# A nanobody against a phytoplasma DUF2963 protein

The target is a DUF2963 domain-containing protein from Candidatus Phytoplasma solani, and the sequence shown may be just one domain of it. The binding site lies mostly on strands, with some adjoining loops, and mixes aromatic, polar and charged side chains.

Target sequence: MVRPLKTINNQRRIKKMQKAKEYQTINYQSDGKTINFIEEFDPSTDKPVKTTFYQSDGTTVDYISEFDPSTRKIVKVTNFQQDGTTVDSISDFDPSTGKKVKTINYRSDGTIIDIFNF

The binder is a 124-residue nanobody with three binding loops, CDR1, CDR2 and CDR3.

Starting design: QVQLQESGGGLVQPGGSLRLSCAASGRTGGYNSSGWFRQAPGKGREFVASIRRSGGGTDYTDSVKGRFTISRDNAKNTMYLQMNNLKPEDTATYYCARWAMYGGIVEEDDVDHWGQGTQVTVSS

Backbone model:
Amino acid sequence: MVRPLKTINNQRRIKKMQKAKEYQTINYQSDGKTINFIEEFDPSTDKPVKTTFYQSDGTTVDYISEFDPSTRKIVKVTNFQQDGTTVDSISDFDPSTGKKVKTINYRSDGTIIDIFNF
Amino acid sequence: QVQLQESGGGLVQPGGSLRLSCAASGRTGGYNSSGWFRQAPGKGREFVASIRRSGGGTDYTDSVKGRFTISRDNAKNTMYLQMNNLKPEDTATYYCARWAMYGGIVEEDDVDHWGQGTQVTVSS
């Protein structure tokens, strides 16, 4: 089965097909050069699994969204602090509805600030 | 708990400008996006504009593109909406909002936190 090509305001691309046979699509900021976000697809199912959003510099991670491949609903969001590596918060979502269920907020040292249940 | 407080609304003639501010106090986790919704009398709240916490990605509803500009000042924990060339159809209560991201246009039900609202009235 040939992997489908997905285009969203960008040229069709297959960035990395040999090792993991993953599809990626890159969305750019208005300058057409700086990365806004990258979508990754599961090549065995052709469903979205992960979107990485970048800060305005186009290189530092802002947050990552993960998706349930069967429902296509968001299931997890990891927000990072300004450094792009230290976790600021993690939110979990109901895979059947896509609604937020829980958020854990962290200090820079990894200890929990608070927990919100929805 | 986060509290969101809008300011800068008022009465303005068609073609005029206003700048709305949304000051945030306290802390909520799980947000990476913020923006503005508006509600005209007898209607639901509709999306106007969004900006990511990092300041990079912005989005706008079609009717305000080219006239409204959303921005942030991270040092002041404040978000702004510059509204130029205002029209009578822009008359509404404007709410600031925060949410966890979904790509693209966000709906009212996806919002985690709302401000109190500020009135913008555009009339001759």

None of these binders has been made or assayed, so every structure and outcome is a prediction. Residues are numbered sequentially along each chain, without an antibody numbering scheme. Edits are always to the binder, and each variant is compared with the parent, the best design so far.

## CDR3 and its CDR2 neighbour

Ile105, in CDR3, has no stable contact with the target. What does shortening it by one carbon, Ile105Val, do?

Result: Computed binding is essentially unchanged, and the parent stays. Valine makes no lasting contact either, which probably explains the indifference, although binder Asn32 stops packing against target Asn79.

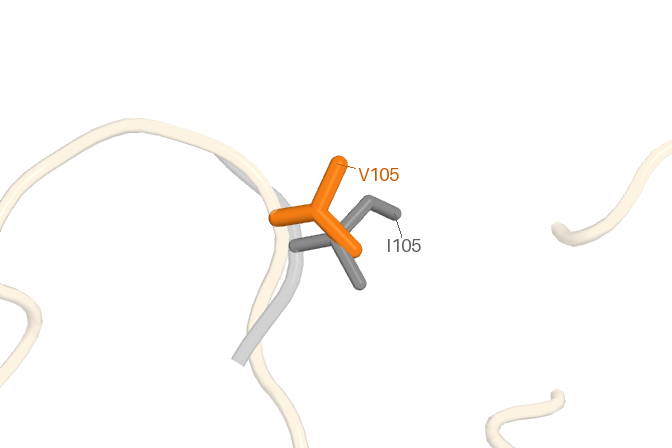
Ile105Val, with the old side chain gray and the new one orange; target residues, blue in these close-ups, are too distant to appear here. Only one of the repeated predictions is pictured each time, with dashes for its possible hydrogen bonds; a bond that most other predictions lack is treated as absent in the text.

Gly57 in CDR2 has no stable contact, and Ala100 in CDR3 only grazes target Phe93 and Lys100. What happens when both grow, with Gly57Arg and Ala100Leu?

Result: The pair is predicted to improve binding greatly and is carried forward. Arg57 hydrogen-bonds to target Asn36 and the Tyr54 backbone and lies against Gln55 and Ser56. Leu100 packs against target Val77 and Phe93. The pose shifts, giving binder Thr28, Ser54 and Tyr102 new hydrogen bonds while Arg52 and Arg53 each lose one. A long donor for a polar patch and a hydrophobe for a greasy one both make sense, but their shares cannot be separated.

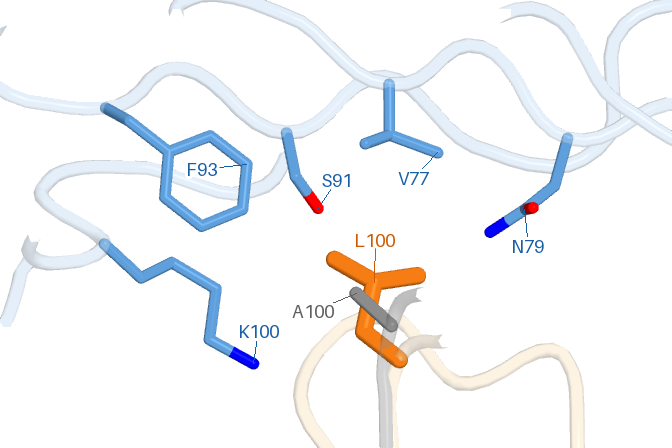
Ala100Leu beside target Val77, Phe93 and Lys100.

Gly103, in CDR3, brushes target Phe53. How does Gly103Asn fare?

Result: Computed binding goes up, and Asn103 joins the parent. It touches target Phe53 and Tyr63 only lightly, and binder Arg52 stops packing against Tyr63, so the contacts do not explain the gain. Replacing a flexible glycine may steady the loop.

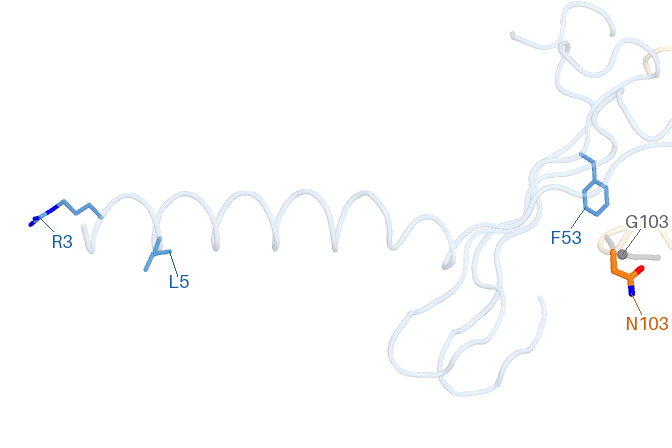
Gly103Asn with target Arg3, Leu5 and Phe53.

## CDR1 and the target's C-terminal end

In CDR1, the backbone of Gly29 hydrogen-bonds to target Thr103. Arg57 bonds to target Asn36 and Tyr54, and Asp112 in CDR3 forms a salt bridge with target Lys100. What follows from Gly29Glu, Arg57Gly and Asp112Gly?

Result: This variant is predicted to impair binding. Glu29 keeps the backbone bond and adds packing against target Phe116 and Phe118, but the two glycines give up the salt bridge and both hydrogen bonds. Those losses plausibly outweigh the new packing.

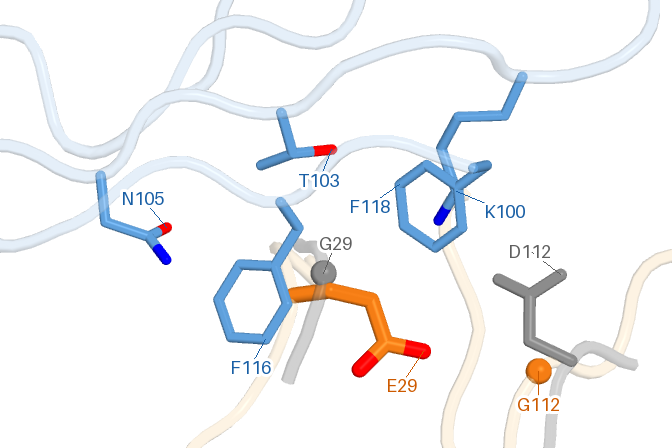
Gly29Glu and Asp112Gly with target Lys100, Thr103, Phe116 and Phe118.

Arg27 pairs with target Asp114 and rests on Phe116, Gly29 bonds to target Thr103, and Tyr31 skims target Asn79. Where do three CDR1 edits, Arg27Asn, Gly29Val and Tyr31Asn, take the design?

Result: Computed binding goes down. Neither asparagine holds a contact, and Val29 trades the backbone bond for packing against target Phe116 and Phe118. Reaching those rings again seems too little to pay for lost polar contacts.

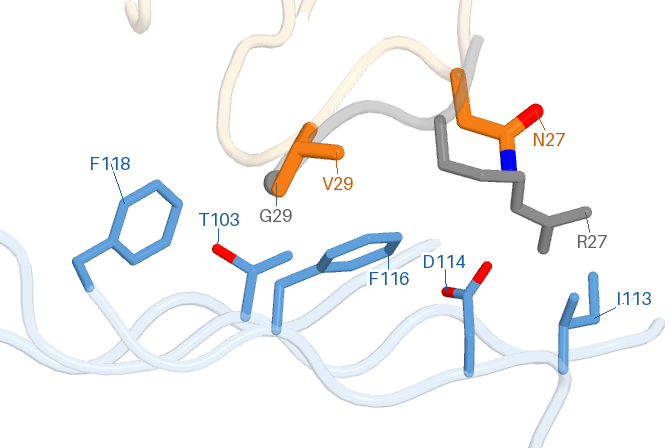
Gly29Val and Arg27Asn with target Thr103, Asp114, Phe116 and Phe118.

The backbone of Thr28, in CDR1, hydrogen-bonds to target Asn105, while Arg57 bridges target Asn36 and Tyr54. What is the effect of Thr28Ile with Arg57Asn?

Result: The edits are predicted to impair binding. Ile28 makes only glancing contact with target Asn105. Asn57 keeps the bond to target Asn36, but the one to the Tyr54 backbone passes to binder Arg52. Asparagine may be too short to serve both partners, though the lost CDR1 bond could matter as much.

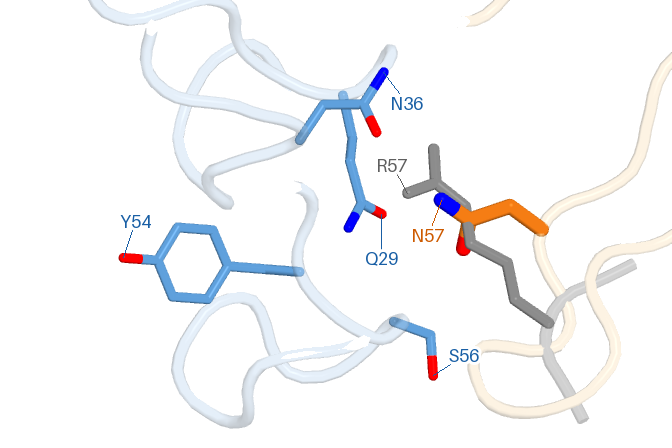
Arg57Asn with target Gln29, Asn36, Tyr54 and Ser56.

## CDR3 and the aromatic patch

In CDR3, Met101 lies against target Tyr63, and Tyr102 packs against target Phe67 and Ile74 while its backbone bonds to Ser65. Arg27 holds target Asp114 and Phe116. What do Arg27Ala, Met101Tyr and Tyr102Arg do together?

Result: Computed binding drops sharply. Tyr101 reaches target Phe53 as well as Tyr63, but Arg102 retains only Ile74, and Ala27 loses the salt bridge. Arginine is probably a poor substitute for a ring on this hydrophobic surface.

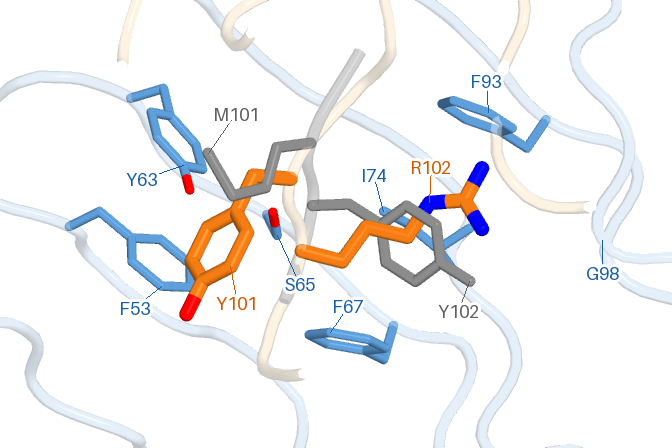
Tyr102Arg and Met101Tyr with target Phe53, Tyr63, Ser65, Phe67 and Ile74.

Gly30 in CDR1 lightly touches target Lys100, Thr103 and Asn105. Arg57 bonds to target Asn36 and Tyr54, and Tyr102 covers target Phe67 and Ile74. What about Gly30Ser, Arg57Gln and Tyr102Asn?

Result: They are predicted to impair binding severely. Ser30 hydrogen-bonds to target Asn79, Ser89 and Ser91, and Gln57 keeps Asn36 but loses Tyr54. Asn102 leaves Ser65, Phe67 and Ile74 altogether. New hydrogen bonds, which must compete with water, apparently cannot make up for these losses.

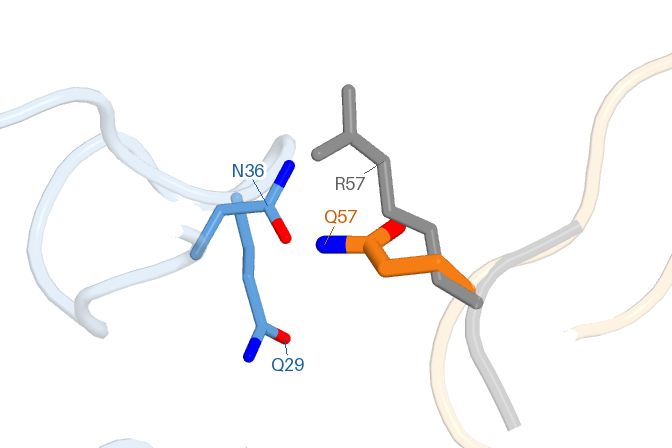
Arg57Gln with target Gln29 and Asn36, the old binder overlaid on the new pose.

Leu100 sits against target Val77 and Phe93, and Met101 against target Tyr63. How do two swaps that stay hydrophobic, Leu100Ile and Met101Phe, turn out?

Result: Computed binding goes down steeply. Both residues keep their partners, and Ile100 adds target Lys100, so the contacts offer little explanation. Isoleucine branches nearer the backbone and phenylalanine is stiffer than methionine, so either may strain the fit.

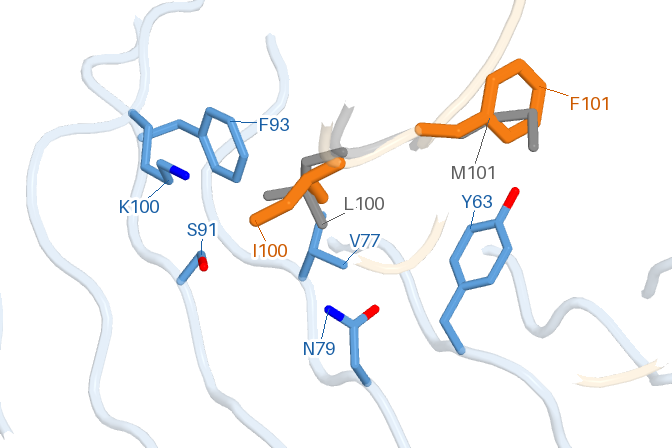
Leu100Ile and Met101Phe with target Tyr63, Val77, Phe93 and Lys100.

Arg57 bonds to target Asn36 and Tyr54, and Tyr102 engages target Ser65, Phe67 and Ile74. What comes of Arg57Tyr with Tyr102Pro?

Result: This pair is predicted to impair binding greatly. Tyr57 hydrogen-bonds to target Gln29, Asn36 and the Ile35 backbone, but Pro102 merely grazes target Phe53, and binder Arg52 loses its salt bridge to target Asp62. Proline has neither an aromatic ring nor a backbone NH, which may explain why it abandons the tyrosine's site.

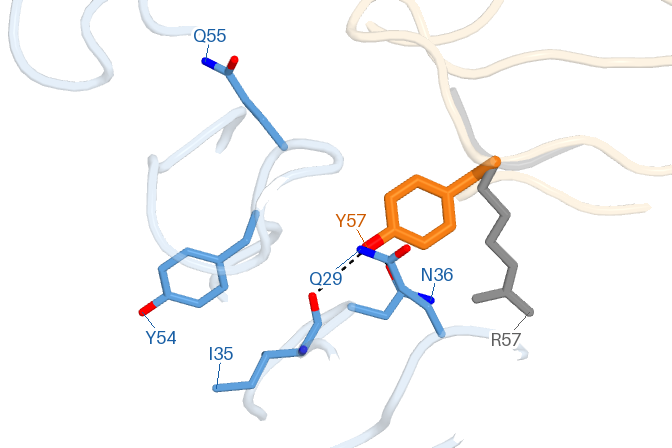
Arg57Tyr with target Gln29, Ile35, Asn36 and Tyr54, the old binder overlaid on the new pose.

Met101 packs against target Tyr63, and Asn103 brushes target Phe53 and Tyr63. What happens with Met101Tyr and Asn103Gly?

Result: Computed binding falls a long way. Tyr101 packs against target Phe53 instead of Tyr63, Gly103 only skims Phe53, and binder Ser54 and Arg57 lose their hydrogen bonds. Undoing Gly103Asn probably contributes, and the ring may disturb the seating of the loops.

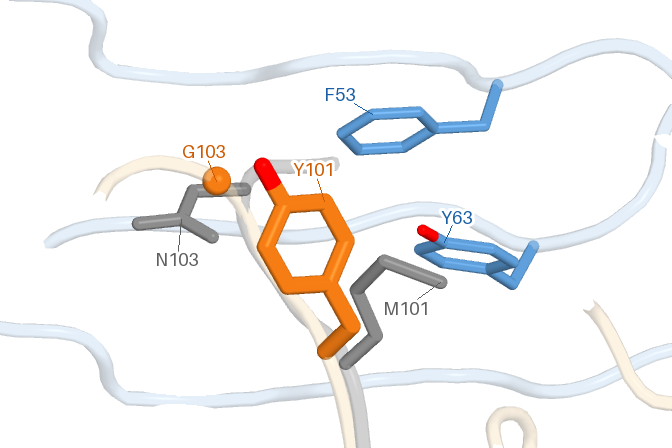
Met101Tyr and Asn103Gly with target Phe53 and Tyr63.

Gly30 makes only faint contacts, whereas Tyr102 holds target Ser65, Phe67 and Ile74. What does leucine do at both, in Gly30Leu and Tyr102Leu?

Result: The variant is predicted to impair binding. Leu30 packs against target Ser91, Phe93 and Lys100, but binder Arg27 loses its salt bridge and Asn32 lets go of target Asn79. Leu102 keeps only target Ile74, suggesting that hydrophobicity without tyrosine's reach is insufficient.

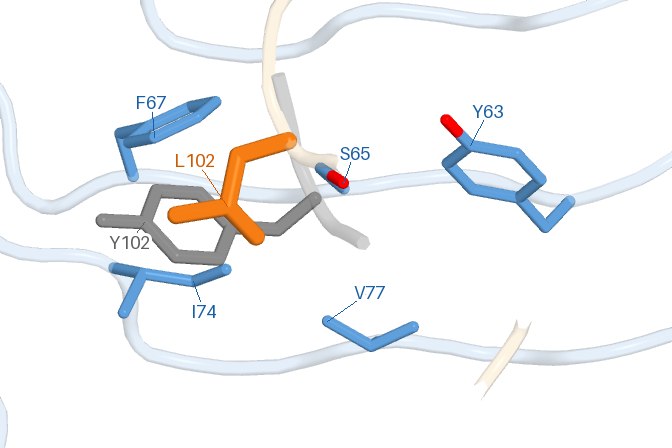
Tyr102Leu with target Tyr63, Ser65, Phe67, Ile74 and Val77.

## CDR2 and the polar middle of the site

Arg52, in CDR2, forms a salt bridge with target Asp62. What does Arg52Tyr do on its own?

Result: Computed binding goes down. Tyr52 packs against and hydrogen-bonds to target Tyr63, but the salt bridge disappears, as do contacts made by binder Asn32, Ser54 and Met101. The position seems to prefer a positive charge facing the aspartate.

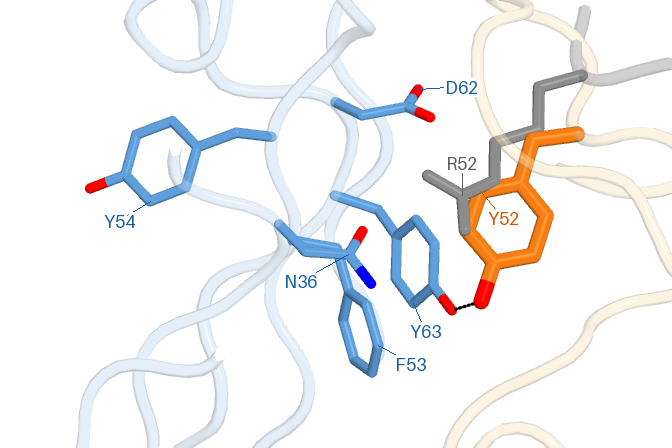
Arg52Tyr with target Phe53, Tyr54, Asp62 and Tyr63.

Asn32 in CDR1 hydrogen-bonds to target Asn79, Ser54 in CDR2 bonds to the backbone of target Phe80, and Gly30 barely reaches the surface. How do Gly30Ala, Asn32His and Ser54Asp fare?

Result: They are predicted to impair binding heavily, and the pose is too uncertain for contacts to be read. Histidine may crowd target Asn79, or aspartate may be repelled by target Asp62, but both are guesses.

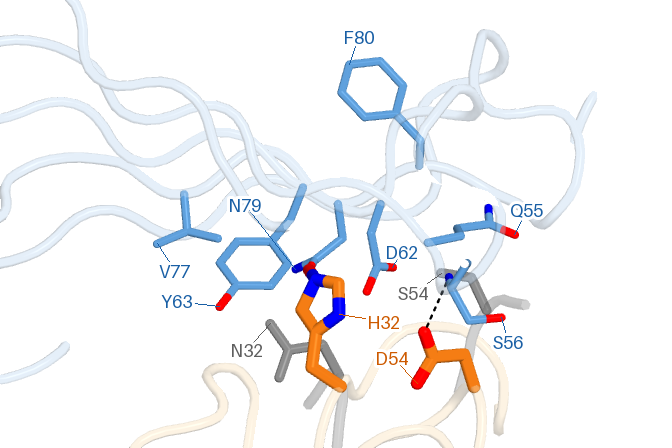
Asn32His and Ser54Asp with target Asp62, Asn79 and Phe80.

## The margins and centres of the loops

Ser33 in CDR1, and Trp99 and Glu107 in CDR3, have no lasting contact with the target. What is the effect of Ser33Ala, Trp99Met and Glu107Ser?

Result: Computed binding goes up, and all three edits enter the parent. The new residues make no stable contact either, and binder Met101 stops packing against target Tyr63. Contacts cannot account for the gain, which may come from loop shape or overall charge.

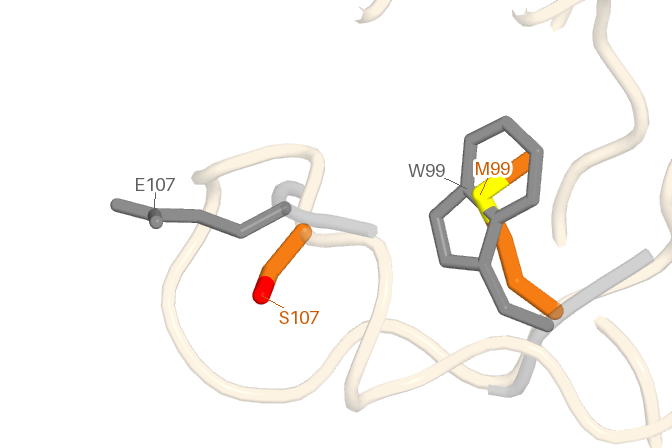
Glu107Ser and Trp99Met, with no target residue near enough to draw.

Arg57 bonds to target Asn36 and Tyr54, Leu100 packs against target Val77 and Phe93, and Asn103 skims target Phe53 and Tyr63. What follows from Arg57Gly, Leu100Pro and Asn103Gly?

Result: A large drop in computed binding. All three positions lose touch with the target, the pose shifts, and binder Asn32 and Ser54 lose their hydrogen bonds. Removing anchors from two loops at once is the likely cause.

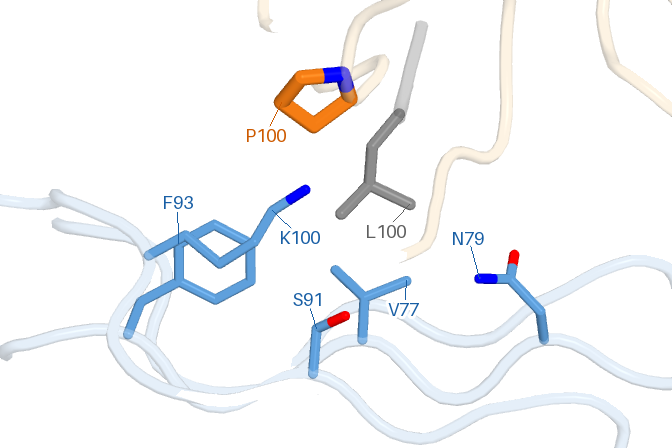
Leu100Pro with target Val77, Phe93 and Lys100.

Asn32 contacts target Tyr63 and Asn79, Arg52 holds target Asp62 and the Tyr54 backbone, and Arg57 bonds to target Asn36 and Tyr54. What do Asn32His, Arg52Lys and Arg57Gln do?

Result: The set is predicted to impair binding severely, and no reliable pose emerges. Lysine keeps the charge but lacks arginine's broad array of hydrogen-bond donors. Both variants with His32 lack a reliable pose, which casts suspicion on it without isolating it.

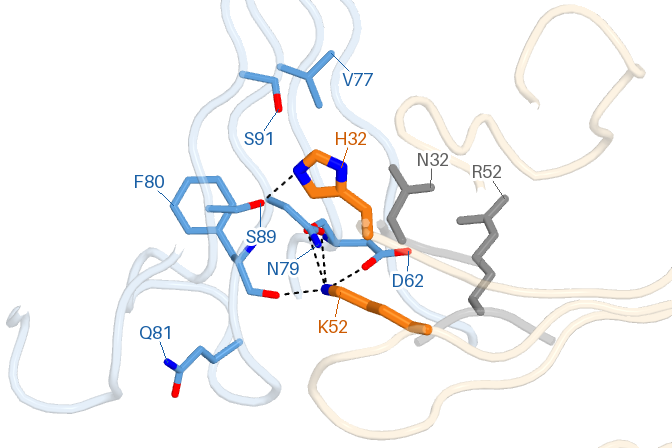
Asn32His and Arg52Lys with target Asp62, Asn79 and Phe80.

## What the target wants

The best design carries Ser33Ala, Gly57Arg, Trp99Met, Ala100Leu, Gly103Asn and Glu107Ser. Its computed binding is far above that of the starting design, and its interface is predicted with confidence.

Final design: QVQLQESGGGLVQPGGSLRLSCAASGRTGGYNASGWFRQAPGKGREFVASIRRSGGRTDYTDSVKGRFTISRDNAKNTMYLQMNNLKPEDTATYYCARMLMYNGIVSEDDVDHWGQGTQVTVSS

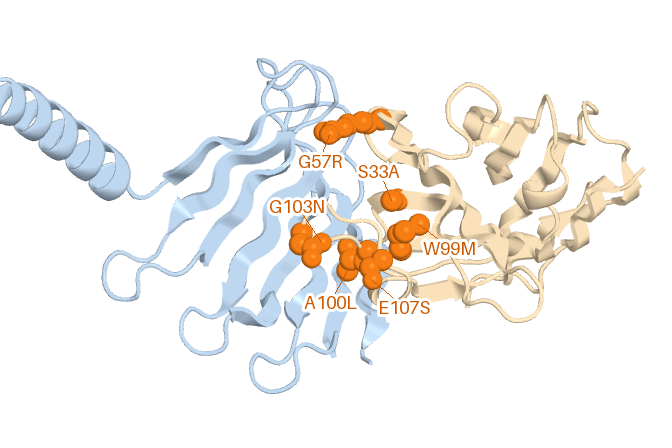
The final complex, with the target pale blue, the binder pale orange and the side chains changed from the start as orange spheres.

In CDR3, the predictions favor leucine at 100 against target Val77 and Phe93, and tyrosine at 102 against target Phe67 and Ile74, with its backbone bonded to Ser65. They prefer asparagine to glycine at 103, for reasons the contacts leave open.

In CDR2, they favor long, positive hydrogen-bond donors: Arg52 for target Asp62, and Arg57 for target Asn36 and the Tyr54 backbone. The best design also keeps Ser54 bonded to the backbone of target Phe80, Asn32 to target Asn79, and salt bridges from Arg27 to target Asp114, Arg53 to target Asp88 and Asp112 to target Lys100.

The predictions discourage replacing Tyr102, Leu100 or the arginines at 27, 52 and 57, and putting a ring at 101 or histidine at 32. Most of these warnings rest on combined edits, with only Arg52Tyr examined alone. Above all, they argue against trading an established anchor for new contacts elsewhere.